# Mutating a nanobody against an Hpt domain-containing protein

The target is an Hpt domain-containing protein from Kordiimonadales.

Target sequence: MMTDVPTFDPDPFERIKADVGEETARVLMASFRAEVEDALEALFAHHDGGNWALLDVESHALKSTARTFGALALGEAAERVEKEAEAGGVSEEAMAMLRETIIATLEATT

Starting nanobody, numbered sequentially rather than by an antibody scheme: QVQLVESGGGLVQAEGSLRLSCLVSGDVSRINLMGWYRQAPGKQREFVARISSSGKINYADSVRGRFTISKDNSKKTLYLQMGSLQPEDTAVYYCRLISRGDYWGQGTQVTVSS

All structures and binding outcomes here are computed, not measured.

## Design 1: I31S

In the starting binder, our first reference, CDR1 residue Ile31 rests against target Ile103, Leu106 and Glu107. Introduced into this binder, I31S is predicted to be a neutral change for binding.

Ser31 keeps only the Leu106 contact, and binder Ser52 stops packing against target Glu37. Isoleucine's extra bulk appears dispensable, but removing it gains nothing, so the reference stays.

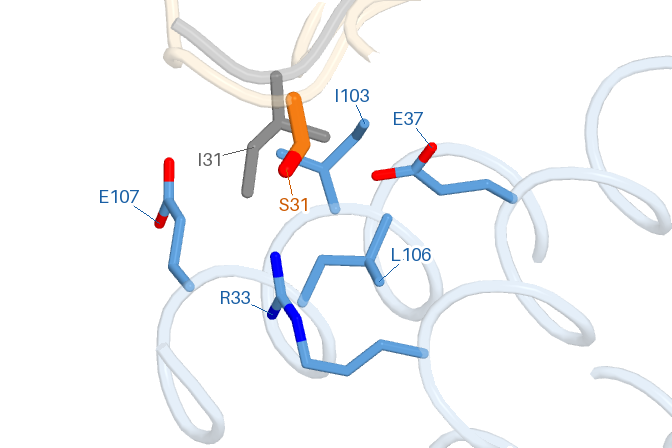
I31S near target Ile103, Leu106 and Glu107, with the old side chain gray, the new one orange and target residues blue. Here and below, any dashes link polar atoms that lie close in one sampled model; the description keeps to bonds found in a majority of the models.

## Design 2: R50Y

Binder Arg50, in CDR2, lies against target Glu41 and forms a salt bridge with it. Once R50Y is made, the binder is expected to grip the target about as tightly as the reference does.

Tyr50 keeps the packing and hydrogen-bonds to Glu41, which may compensate for the lost charge pair. The mutation is not kept.

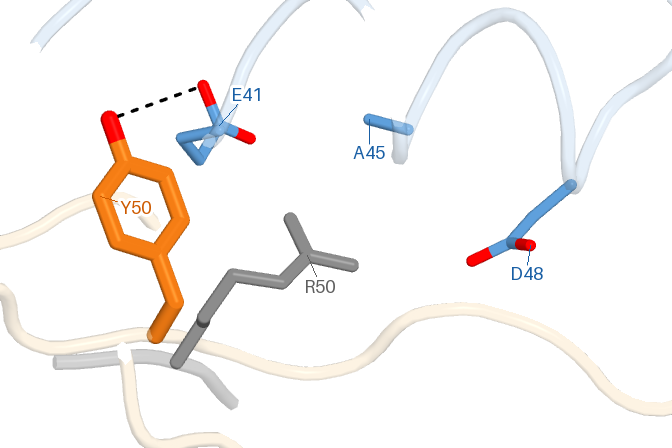
R50Y with target Glu41, Ala45 and Asp48.

## Design 3: S99E

Binder Ser99, in CDR3, makes a backbone hydrogen bond with target Arg99. The S99E mutation is predicted to leave the binder far less able to bind.

No reliable bound arrangement emerges. Glutamate might seem a natural partner for arginine, but a long, charged side chain may not fit this part of the loop. Ser99 stays.

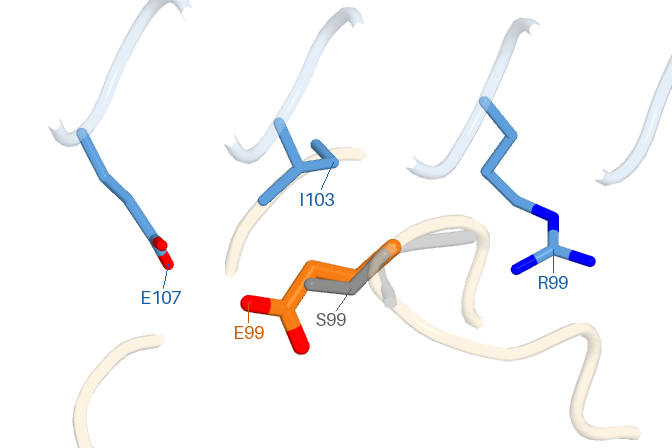
S99E laid onto the reference pose, beside target Arg99, Ile103 and Glu107.

## Design 4: L33Y

Binder Leu33, in CDR1, sits against Leu40 and Glu41 on a target helix. With L33Y applied, predicted binding is greatly reduced.

The variant cannot be placed on the target with confidence. Tyrosine's larger ring and polar hydroxyl plausibly crowd a site that suits leucine, which is retained.

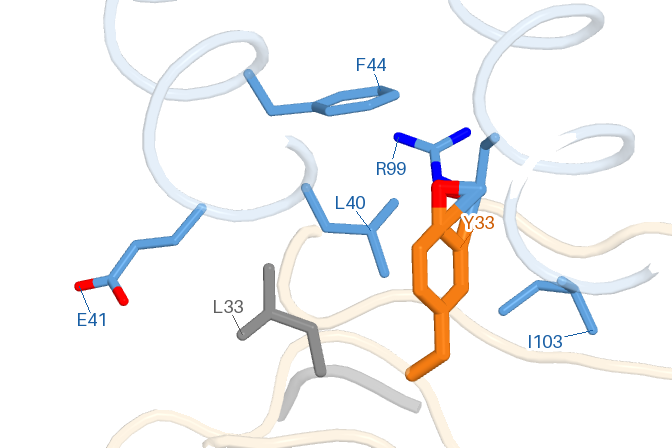
L33Y among target Leu40, Glu41 and Phe44.

## Design 5: S29R

Binder Ser29, in CDR1, hydrogen-bonds to target Glu107. Introduced here, S29R is a large predicted setback for binding.

Arginine could in principle pair with the glutamate, yet no convincing complex results. Its reach may be too long for a partner that serine already touches. The reference is unchanged.

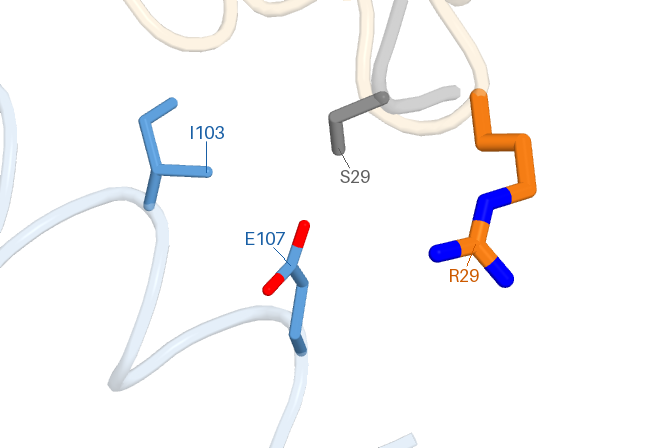
S29R superimposed on the reference pose, with target Ile103 and Glu107.

## Design 6: R50K

This mutation puts lysine in place of the binder arginine paired with target Glu41. Once R50K is made, the binder is expected to hold the target far more loosely than the reference does.

The binding geometry is uncertain, so contacts cannot explain the loss. Positive charge alone is apparently insufficient here, and lysine is discarded.

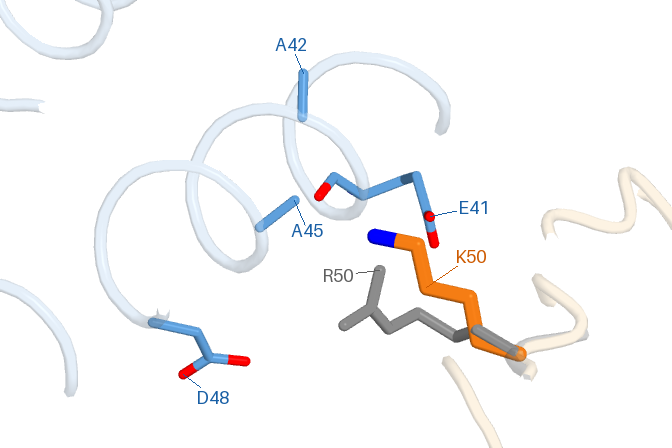
R50K laid onto the reference pose, near target Glu41, Ala42, Ala45 and Asp48.

## Design 7: N58K

Binder Asn58, in CDR2, only grazes target Glu41. The N58K mutation is predicted to leave the binder far better able to bind.

Lys58 packs against Glu41 and forms a salt bridge with it. Its length and charge probably turn a marginal contact into a useful one, outweighing the loss of the backbone hydrogen bond between binder Ser99 and target Arg99. N58K becomes the reference.

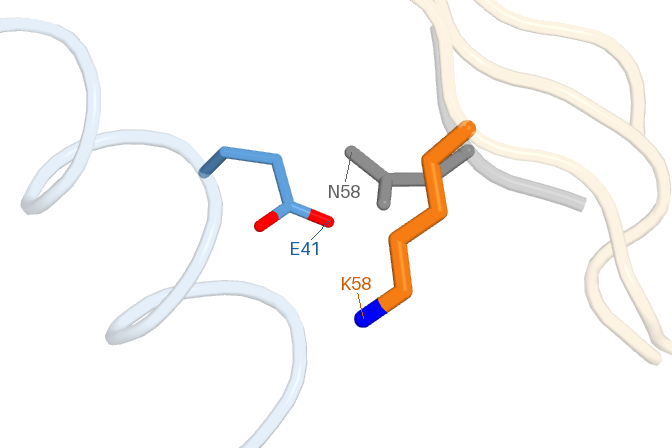
N58K beside target Glu41.

## Design 8: S29R

In the N58K reference, binder Ser29 still hydrogen-bonds to target Glu107. With S29R applied, computed binding is sharply reduced.

Again there is no dependable pose. The added salt bridge in CDR2 seemingly cannot offset a poor fit in CDR1, and Ser29 remains.

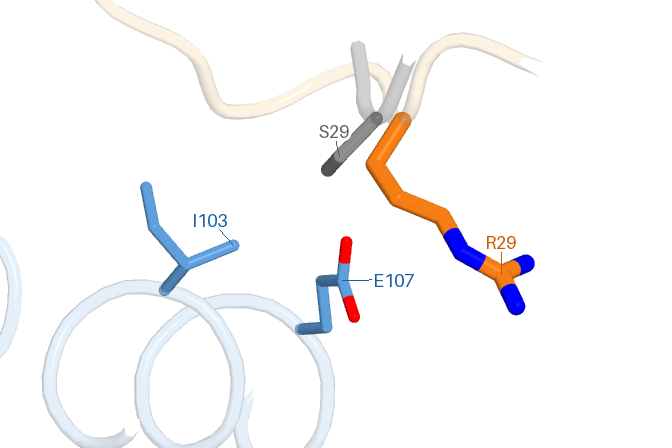
S29R with target Ile103 and Glu107.

## Design 9: I31F

Binder Ile31 contacts target Ile103, Leu106 and Glu107. Introduced into the reference, I31F is a predicted improvement for binding.

Phe31 keeps Leu106 and Glu107 and trades Ile103 for target Arg33. The broad ring may cover this helical surface better, despite some apparent costs: binder Arg30 approaches the like-charged Arg33, while target Glu37 loses its packing with binder Ser52 and a hydrogen bond from binder Ser54. The reference is now I31F+N58K.

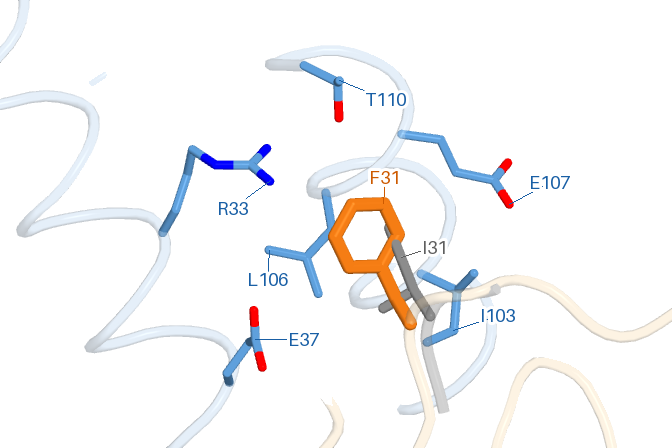
I31F among target Arg33, Ile103, Leu106 and Glu107.

## Design 10: R100Q

Binder Arg100, in CDR3, lies across target Ile103 and Ala104, forms a salt bridge with target Glu107 and makes a backbone hydrogen bond with target Arg99. Once R100Q is made, the modelled grip is far looser than that of the reference.

Gln100 retains only the backbone bond. Binder Lys58 also loses its salt bridge, although binder Arg30 moves clear of target Arg33. Shorter and uncharged, glutamine probably cannot replace either the packing or the ion pair. Arg100 stays.

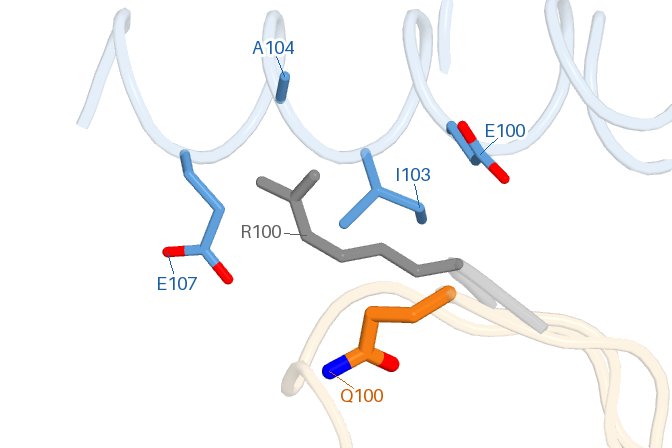
R100Q near target Ile103, Ala104 and Glu107.

## Design 11: S99K

Binder Ser99 now only brushes target Arg99 and Ile103. The S99K mutation is expected to leave the binder much less able to bind.

No trustworthy complex is found. Lysine could repel the target arginine, but glutamate also fares badly, so limited room is the simpler inference. Serine is kept.

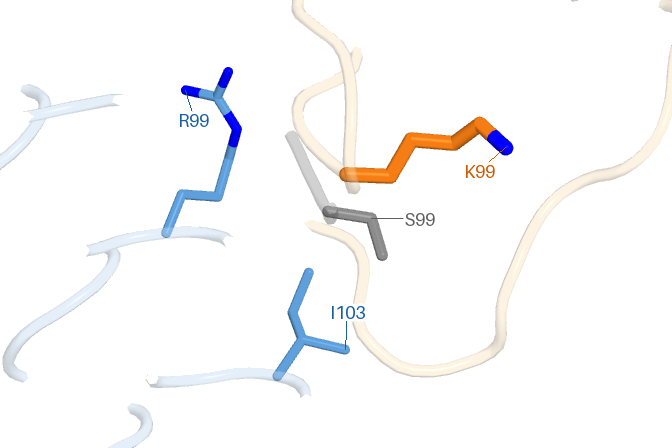
S99K beside target Arg99 and Ile103.

## Design 12: R50V

Binder Arg50 still packs and pairs with target Glu41, a partner it now shares with binder Lys58. With R50V applied, predicted binding is strongly reduced.

Val50 scarcely reaches Glu41. Binder Ser54 exchanges its backbone hydrogen bond to target Glu37 for another hydrogen bond to that residue, and binder Arg30 leaves target Arg33. Valine may subtly alter how CDR2 sits. The reference stands.

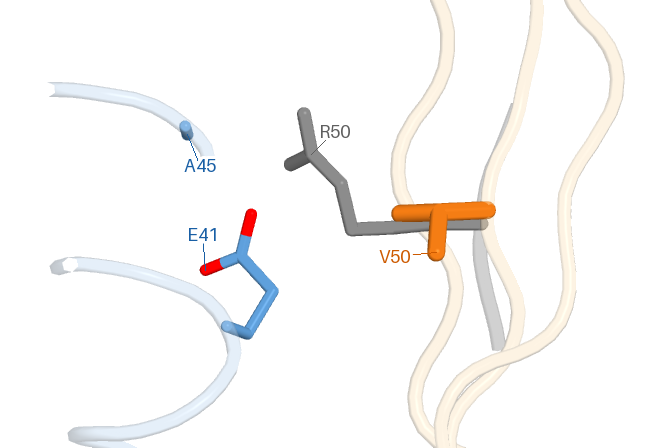
R50V with target Glu41 and Ala45.

## Design 13: R50Y

Tyrosine again replaces the binder arginine that pairs with target Glu41, this time in I31F+N58K. Introduced into this binder, R50Y is a major predicted setback.

Tyr50 touches Glu41 without the hydrogen bond seen in design 2, and binder Lys58 loses its packing there. Binder Ile98 gains contact with target Leu40, and binder Arg30 parts from target Arg33. The ring may compete with Lys58 for space, which would explain why a once-neutral mutation now costs so much. It is not kept.

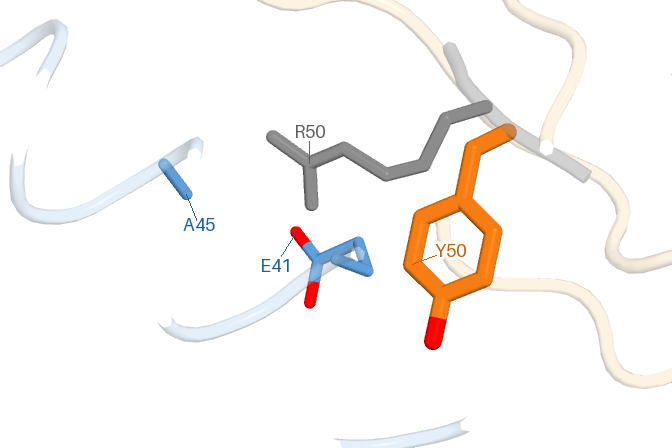
R50Y beside target Glu41 and Ala45.

## Design 14: R100A

Alanine truncates the binder side chain that spans target Ile103, Ala104 and Glu107. The R100A mutation is predicted to leave the binder less able to bind.

Ala100 keeps just the backbone hydrogen bond to target Arg99. Binder Lys58 and Ile98 lose packing against target Glu41 and Arg99, respectively, and binder Arg30 draws away from target Arg33. The Arg100 side chain again appears important and is retained, though the contacts do not clearly explain why alanine costs less than glutamine.

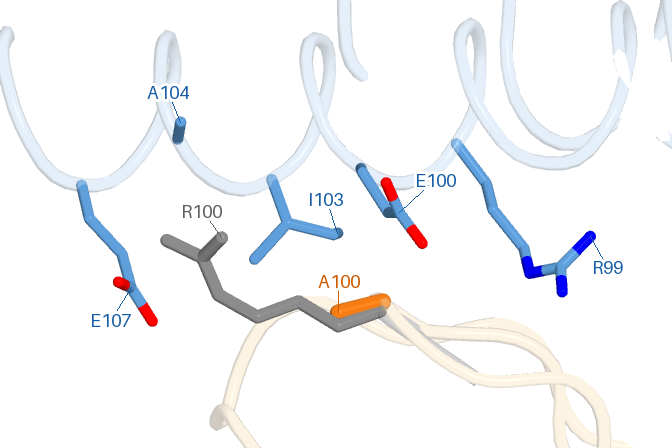
R100A among target Arg99, Ile103, Ala104 and Glu107.

## Design 15: R50T

Threonine replaces binder Arg50, with its packing and salt bridge to target Glu41. Once R50T is made, the binder is expected to grip the target more tightly than the reference does.

Thr50 hardly contacts Glu41, but binder Ser52 regains its packing against target Glu37, and binder Ser54 recovers its lost hydrogen bond while keeping the backbone one. Binder Arg30 also leaves target Arg33, although that happens in several poorer designs too. Valine is similar in shape, so threonine's hydroxyl may be what helps CDR2 settle around Glu37. The reference becomes I31F+R50T+N58K.

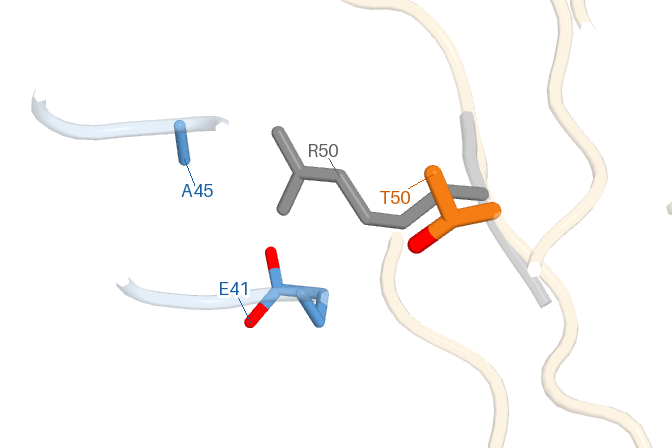
R50T near target Glu41 and Ala45.

## Design 16: R96Y

Binder Arg96, in CDR3, forms a salt bridge with target Asp48. With R96Y applied, modelled binding is greatly reduced.

The variant has no well-defined position on the target. Losing the charge pair is a plausible cause, as is the ring's shape. Arg96 stays.

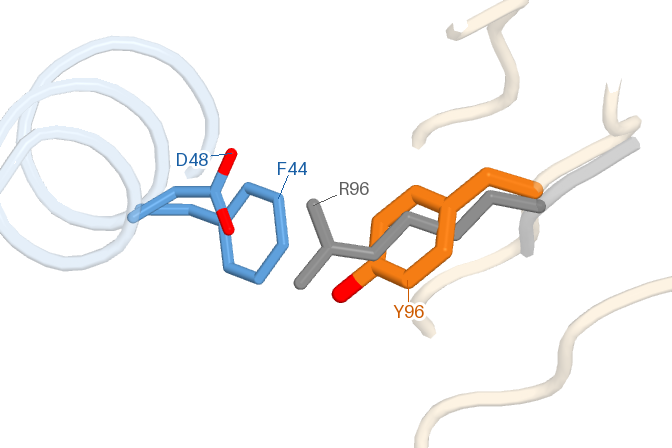
R96Y with target Phe44 and Asp48.

## Design 17: K56G

Binder Lys56, in CDR2, makes a salt bridge with target Asp38. Introduced here, K56G is a severe setback for predicted binding.

No credible pose results. Glycine removes the charge and adds backbone freedom, either of which could unsettle the loop. Lys56 is retained.

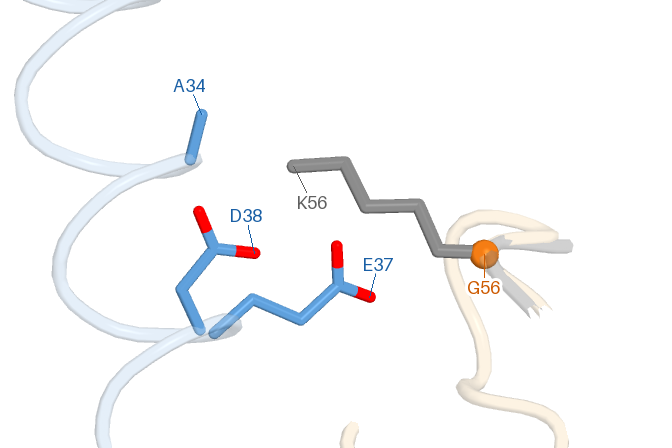
K56G overlaid on the reference pose, near target Ala34, Glu37 and Asp38.

## Design 18: R30Q

Binder Arg30, in CDR1, makes only glancing contact with target Thr110. The R30Q mutation is predicted to leave the binder about as able to bind as before.

Gln30 has no persistent target contact, while binder Lys56 adds packing against target Asp38. Position 30 seems peripheral, and the reference is unchanged.

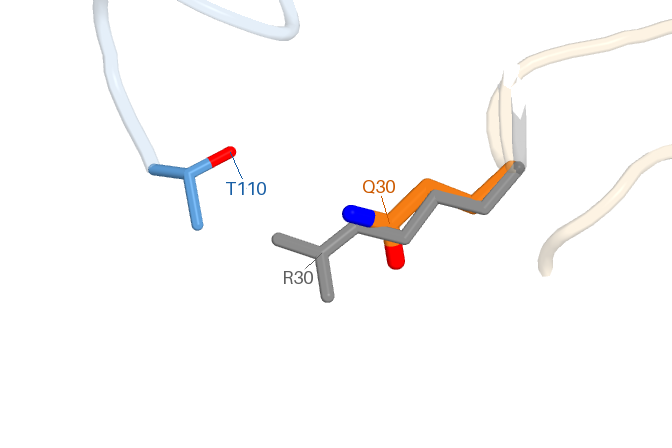
R30Q beside target Thr110.

## The final design: I31F+R50T+N58K

The best design is I31F+R50T+N58K. It is predicted to bind far better than the starting nanobody, and its interface is modelled with confidence.

Final sequence: QVQLVESGGGLVQAEGSLRLSCLVSGDVSRFNLMGWYRQAPGKQREFVATISSSGKIKYADSVRGRFTISKDNSKKTLYLQMGSLQPEDTAVYYCRLISRGDYWGQGTQVTVSS

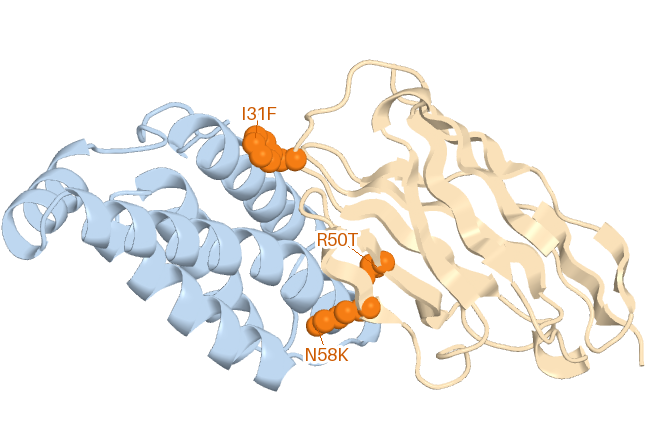
The whole final complex, with the target pale blue, the binder pale orange and the side chains of I31F+R50T+N58K as orange spheres.

## What this target wants from a binder

The predictions favor positive side chains that reach the target's acidic helical surface: binder Lys56 to target Asp38, Lys58 to Glu41, Arg96 to Asp48 and Arg100 to Glu107. Arg100 also supplies packing across target Ile103 and Ala104.

They favor hydrophobic contacts alongside these charges. In the final model, binder Phe31 covers target Ile103, Leu106 and Glu107, binder Leu33 meets target Leu40 and Glu41, and binder Ile98, which is never mutated, meets target Leu40, Phe44 and Arg99.

Small polar residues complete the pattern. Binder Ser52, Ser53 and Ser54 gather around target Glu37, and binder Ser29 bonds to target Glu107. With Phe31 and Lys58 present, threonine is the preferred residue of those tried at binder position 50.

In the binder, the predictions disfavor long charged residues at 29 and 99, tyrosine at 33, and loss of the basic side chains at 56, 96 and 100. They also argue against judging position 50 by resemblance: lysine does not stand in for arginine, nor valine for threonine, and the effect of tyrosine depends on the other mutations present.